Designing a Minibinder for an F420-Dependent Oxidoreductase

A binder at this site must cover nonpolar side chains that lie among charged groups and exposed backbone, and any polar group it strips of water needs a new partner. The target is a TIGR03667 family PPOX class F420-dependent oxidoreductase from Catenulisporales. All structures and binding outcomes here are computed predictions, not measurements.

Target sequence: MSDSSHVLPDPTTDFGAATRRRLREEEIIWLVTVNSAGVPQPNPVWFLWEPDENDEWGDGSFLIFHKDNAARLRSMRERPTVALHFDGGVHDLEVMVFTGDVEFLAADHPGAGDVPDFEAKYRARAEKYFKTTVGEAMAPYSVATRIRPAKARGF

Starting binder sequence: GSYYSSFEPTQEEKEDWAATLLFYTIKAGRLLAKARAEGAPEEDIDWLERKFKSLLEDYIEMVESI

Here is the predicted structure of the unmutated complex.
């Protein structure tokens, strides 16, 4: 039973299927960082779940963009372990929490509007709520990070 | 079912998770009863039935592991 090299739950269970659906379809996840005083700081963020290409289980990572002046950047550089969690889901009966370390991606990483799957995921929201493209809406969000979860829990 | 990834939880972690599972089992049961009484759509009742059963089974399993 020290068997689990996978982070996500078994895809054949209801929870495993729900987890994968929410990772694919949910538009907001809460990112929790820890500041220099040790205080947790939750922030709602856009994200793209990127399953690893040759992993049938579907483990992968989160792609998240941040403003270059966001206070949480220092937090993540100094204390890279973060949590990510969804809201309570259907009937507020769902719990879904991930823990992992932040990796800062190269300064020349494509912006959110230039990552095809990210653009496709948020196109309708950018148009409806901001009356603009994903690239324009996310232009201030120039810092790209990847978080590969090491742990997950929920139901 | 519920999920706790990849490491053996401590006794305290098991007890905390069991308490959480019990709380959500009771909540799911109350929501199911309300949905039946109000004649909610069948799909909603079916979802709540599955969620309630899953939470209860997970709770029992967690308690037995303590």
């Amino acid at each position: 039973m020290s068997d689990s090299s996978h982070v996500l739950p078994d895809p054949t269970t209801d929870f495993g299927a729900a987890t994968r659906r929410r990772l694919r379809e949910e538009e907001i996840i809460w990112l929790v960082t820890v500041n220099s005083a040790g205080v947790p700081q939750p922030n709602p963020v856009w994200f793209l779940w990127e399953p690893d290409e040759n992993d049938e289980w579907g483990d992968g990572s989160f792609l998240i963009f941040h403003k270059d002046n966001a206070a949480r950047l220092r937090s993540m550089r100094e204390r890279p372990t973060v949590a990510l969690h969804f809201d309570g889901g259907v009937h507020d009966l769902e719990v879904m929490v991930f823990t992992g370390d932040v990796e800062f991606l190269a300064a020349d990483h494509p912006g959110a509007g230039d990552v095809p799957d990210f653009e496709a995921k948020y196109r309708a929201r950018a148009e409806k709520y901001f009356k603009t493209t994903v690239g324009e809406a996310m232009a201030p969000y120039s810092v790209a990070t990847r978080i590969r979860p090491a742990k997950a829990r929920g139901f | 079912g519920s999920y706790y990834s990849s490491f053996e939880p401590t006794q305290e972690e098991k007890e905390d998770w069991a308490a959480t599972l019990l709380f959500y089992t009771i909540k799911a049961g109350r929501l199911l009863a309300k949905a039946r009484a109000e004649g909610a759509p069948e799909e909603d009742i079916d979802w709540l039935e599955r969620k309630f059963k899953s939470l209860l089974e997970d709770y029992i399993e967690m308690v037995e592991s303590i």

The 66-residue binder begins with a loop that lies along the target's Lys151 to Gly154. Its first helix meets target Leu93 and Phe155, and its second reaches those residues as well as Val90 and His91. Substitutions are always in the binder, and each mutant is compared with the current lead, initially the starting design.

Arg50→Met + Lys51→Arg, in the second helix, is expected to reduce affinity. Met50 gives up a marginal contact with target Asp14, while Arg51 adds a hydrogen bond to the target's Leu93 backbone. The binder also shifts, and its Trp17 leaves target Gly154 and Phe155, which may cost more than the new bond returns.

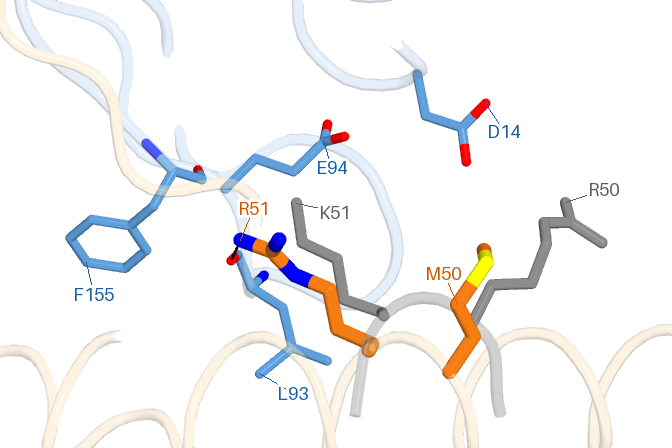
Arg50→Met + Lys51→Arg near target Asp14, Leu93 and Phe155, with old side chains gray, new ones orange and target residues blue. Here and below, any dashes link polar atoms that lie close in one sampled model; some don't hold up in repeat predictions, and the text doesn't count them.

Phe7→Asp + Leu31→Ile is predicted to be advantageous and becomes the current lead. In the loop, position 7 stops resting on target Lys151, while the binder's Tyr4 gains a backbone hydrogen bond with target Ala152. In the first helix, Ile31 reaches target His91 as well as Leu93. Either the rearranged loop or the branched side chain could account for the gain.

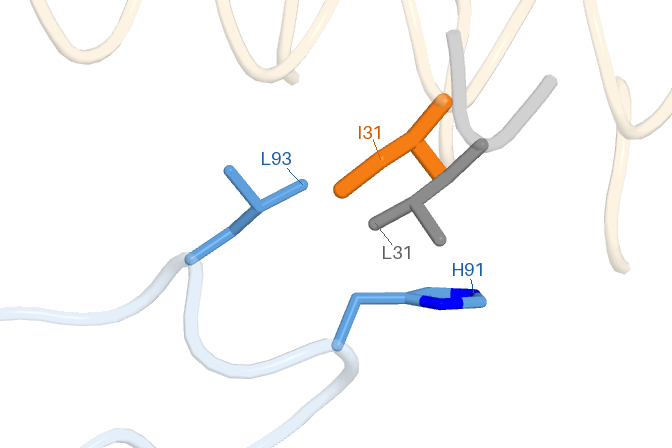
Leu31→Ile beside target His91 and Leu93.

With Tyr24→Lys + Ile31→Pro, affinity is expected to fall sharply. Lys24 forms a salt bridge with target Asp92 but loses the ring's contact with Val95, and Pro31 loses target Leu93. Proline cannot donate a helical hydrogen bond, so the salt bridge probably comes at the price of both packing and helix stability.

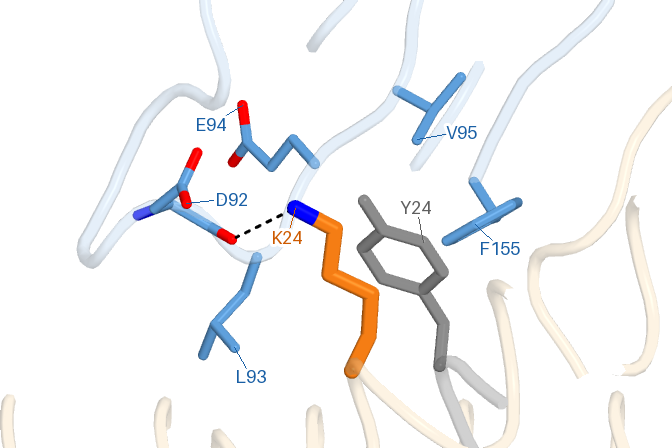
Tyr24→Lys among target Asp92, Leu93, Val95 and Phe155.

Lys27→Tyr + Lys51→Glu is predicted to be severely damaging. In the lead, both lysines lie against target Leu93, and Lys27 donates a hydrogen bond to the target's Asp92 backbone. The mutant cannot be placed reliably, so its contacts are unknown. Losing two positive charges and adding a negative one near an acidic loop is a plausible cause.

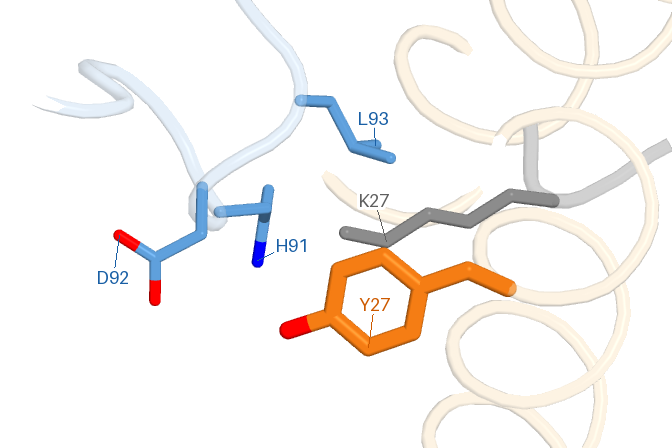
Lys27→Tyr near target His91, Asp92 and Leu93.

For Leu21→Tyr + Lys27→Asn, the expectation is reduced affinity. Tyr21 still sits against target Phe155, but Asn27 loses the bond to the target's Asp92 backbone and only grazes Leu93. Asparagine may be too short to replace lysine, which offers a nonpolar stem and a distant hydrogen bond donor.

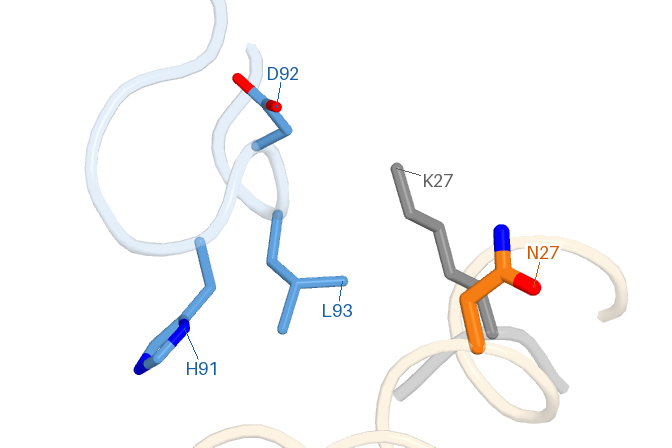
Lys27→Asn near target His91, Asp92 and Leu93.

Leu21→Pro + Leu55→Ile is expected to reduce affinity greatly. Both leucines touch target Phe155, one from each helix. Ile55 preserves that contact, while Pro21 nearly loses it and may distort the first helix, making proline the likelier cause.

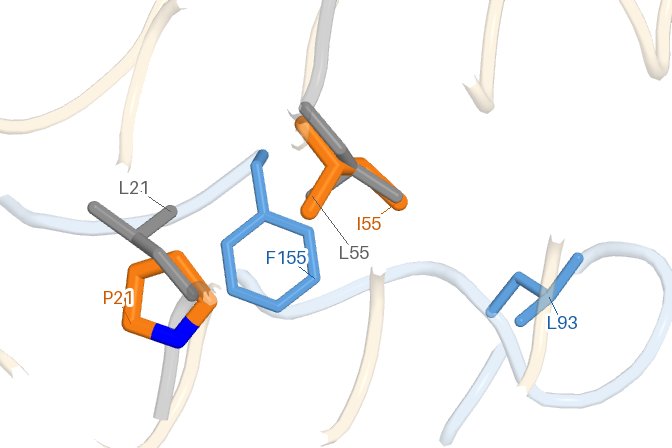
Leu21→Pro + Leu55→Ile near target Leu93 and Phe155.

The prediction for Tyr3→Val + Trp47→His is damaging. Val3 trades target Arg153 for Pro9 and Phe15 as the loop rearranges. In the second helix, Trp47 had covered target Val90, His91, Leu93 and Glu94, whereas the smaller, more polar histidine only brushes the first two. The lost coverage may matter.

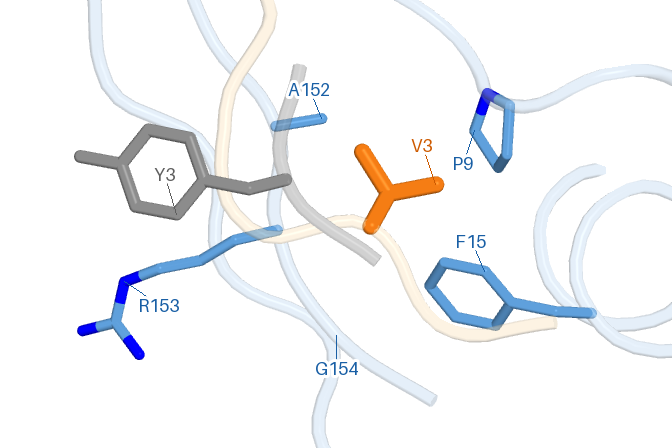
Tyr3→Val among target Pro9, Phe15, Ala152, Arg153 and Gly154.

Tyr24→Phe + Lys51→Leu is predicted to be highly damaging. No dependable bound structure emerges, so the fate of their contacts around target Leu93 is uncertain. The pair removes a hydroxyl and a positive charge, suggesting that nonpolar bulk alone is insufficient at one or both positions.

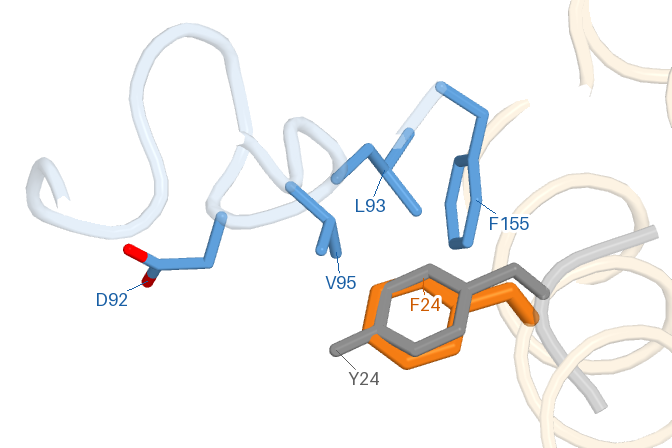
Tyr24→Phe near target Asp92, Leu93, Val95 and Phe155.

Ser5→Pro + Leu48→Phe is expected to lower affinity. Phe48 meets target His91 just as leucine does, and Pro5 adds contact with target Arg153. However, the binder's Ser2 and Tyr4 lose their backbone bonds to target Gly154 and Ala152, although Tyr3 picks up the former. Rigid proline may force a poorer alignment of the loop.

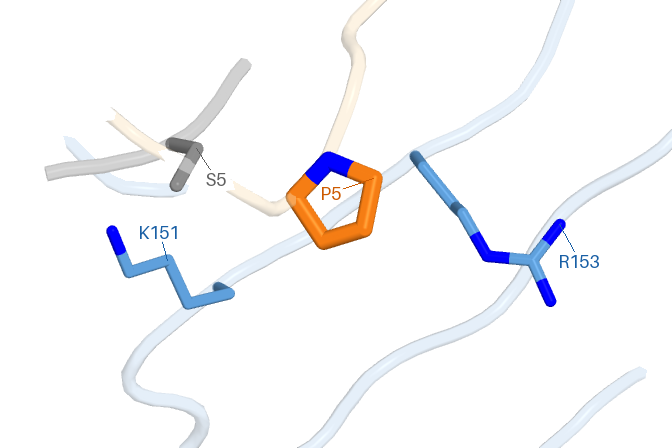
Ser5→Pro beside target Lys151 and Arg153, with the old binder laid onto the new pose.

Reduced affinity is expected for Tyr4→Arg + Ala28→Leu. Arg4 gains a salt bridge with target Asp3 and several hydrogen bonds to the target backbone, but stops covering Phe15. Leu28 has less contact with target Leu93 than alanine has, while the binder's Tyr24 loses Leu93 and Val95, and Lys27 loses its hydrogen bond. The larger residue may crowd its neighbors.

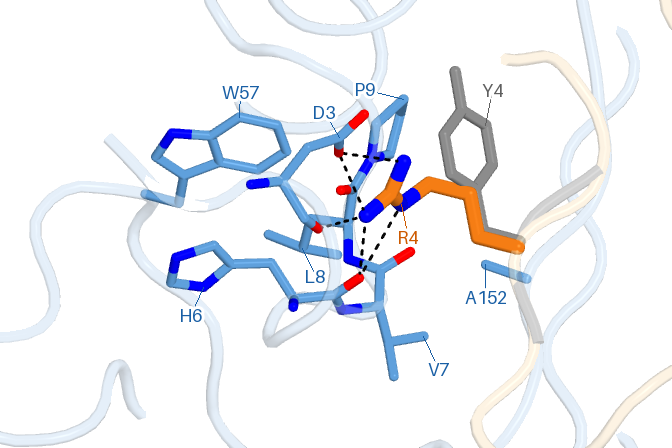
Tyr4→Arg near target Asp3, His6, Val7, Leu8 and Pro9.

Ala28→Leu + Trp47→Leu is predicted to be strongly damaging. Leu28 does reach target Leu93 here, but Leu47 keeps none of tryptophan's contacts and the binder's Ile31 loses Leu93. Lys27 again loses its bond to target Asp92, a recurrence consistent with crowding by Leu28.

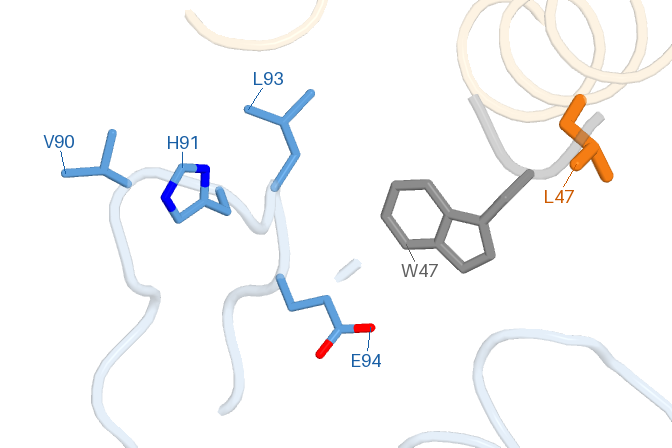
Trp47→Leu near target Val90, His91, Leu93 and Glu94.

Tyr4→Met + Glu57→Ala is expected to enhance affinity, and both substitutions are carried forward. Met4 retains tyrosine's contacts with target Val7, Pro9, Phe15 and Ala152, and position 57 has no lasting target contact in either form. The contacts do not explain the gain, though flexible methionine may fit this nonpolar patch more easily.

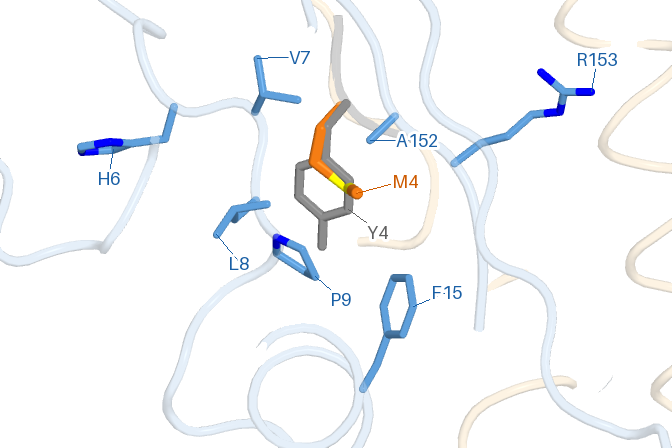
Tyr4→Met among target Val7, Pro9, Phe15 and Ala152.

Leu21→Phe + Ile31→Leu is predicted to be damaging. Both residues keep their target partners, Phe155 for position 21 and His91 and Leu93 for position 31. Farther away, the binder's Ser2, Tyr3 and Met4 lose contacts while Tyr3 finds new ones. No local loss explains the result.

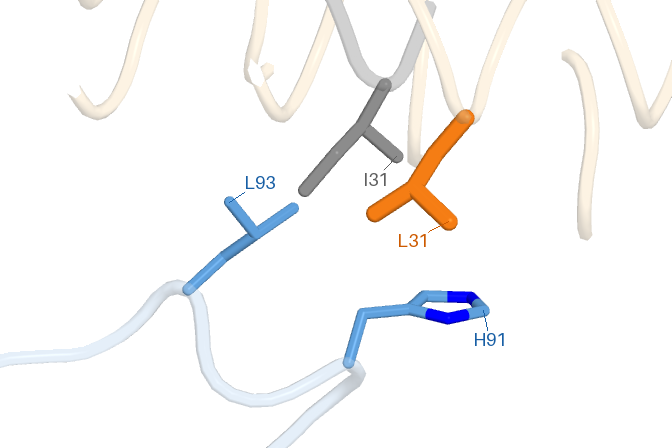
Ile31→Leu beside target His91 and Leu93.

For Ser5→Gly + Ser6→Ala, the prediction is advantageous, and this mutant becomes the current lead. Gly5 exchanges serine's packing against target Lys151 for a few fleeting contacts, while position 6 remains peripheral. With no firm contact gained, one possibility is that glycine permits a less strained loop.

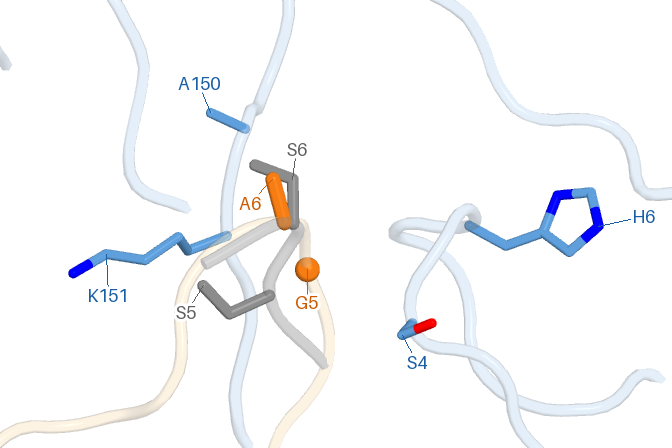
Ser5→Gly + Ser6→Ala near target Ser4, His6, Ala150 and Lys151.

Gly5→Ala + Ile31→Leu is expected to reduce affinity. Ala5 restores packing against target Lys151, while Leu31 keeps target Leu93 but loses His91. The result fits a preference for glycine at 5, isoleucine at 31, or both.

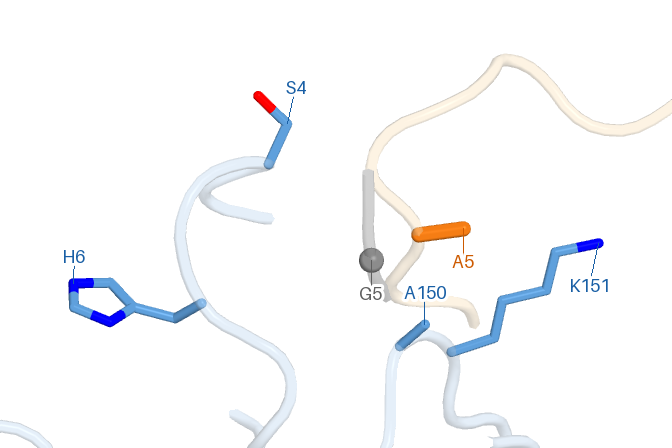
Gly5→Ala near target Ser4, His6, Ala150 and Lys151.

A large loss of affinity is expected from Gly5→Thr + Tyr24→Leu. Thr5 hydrogen bonds to the target's Ala152 backbone, but the binder's Ser2, Tyr3 and Met4 each lose a contact. Leu24 keeps only target Phe155, apparently unable to span the distance to Leu93 as tyrosine does.

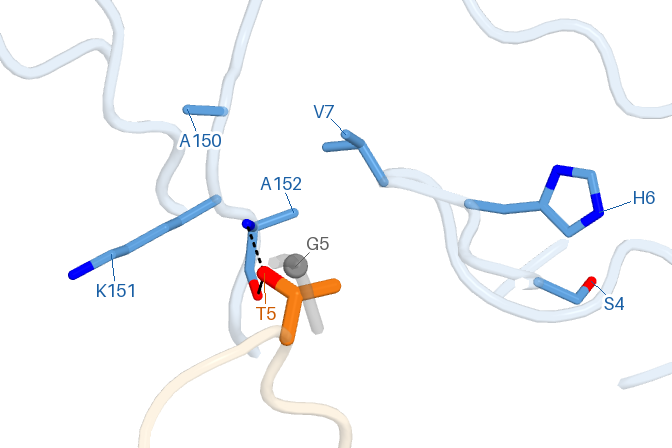
Gly5→Thr near target Ala150, Lys151 and Ala152.

Leu21→Lys + Tyr24→Trp is predicted to be very damaging. Lys21 remains against target Phe155 and Trp24 adds target Val95, but the binder shifts and its loop loses contacts with target Val7, Arg153 and Gly154. A charge beside the phenyl ring, an oversized neighbor, or both may be responsible.

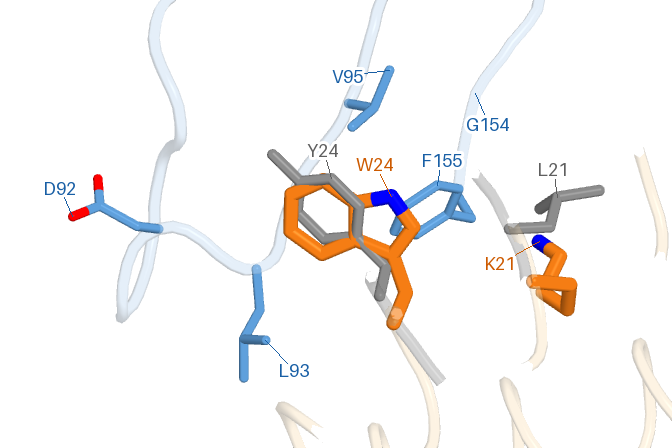
Leu21→Lys + Tyr24→Trp near target Leu93, Val95 and Phe155.

The best design overall carries Tyr4→Met + Ser5→Gly + Ser6→Ala + Phe7→Asp + Leu31→Ile + Glu57→Ala. It is expected to bind far better than the starting design, and its interface is modelled with confidence.

Final binder sequence: GSYMGADEPTQEEKEDWAATLLFYTIKAGRILAKARAEGAPEEDIDWLERKFKSLLADYIEMVESI

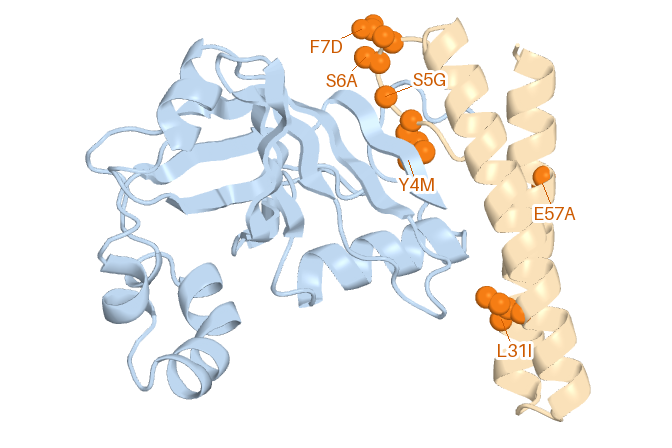
The final complex, with the target pale blue, the binder pale orange and side chains that differ from the start shown as orange spheres.

Because substitutions come in pairs, preferences at single positions remain inferences. The predictions favor surrounding target Phe155 with the binder's Trp17, Thr20, Leu21, Tyr24 and Leu55. Around target His91 and Leu93, they favor a small Ala28, a branched Ile31, a broad Trp47 and a nonpolar Leu48. Long, positive Lys27 and Lys51 flank this patch, with Lys27 bonding to the target's Asp92 backbone. The binder's Glu13 and Arg50 add salt bridges to target Lys151 and Asp14.

In the binder's loop, the predictions favor a flexible nonpolar Met4, small residues at 5 and 6, and backbone pairing with target Ala152 and Gly154. They disfavor proline in the first helix, more bulk at 28, less at 47, and every tested replacement of Leu21, Tyr24, Lys27 or Lys51. Above all, they disfavor buying a new hydrogen bond or salt bridge at the expense of existing packing.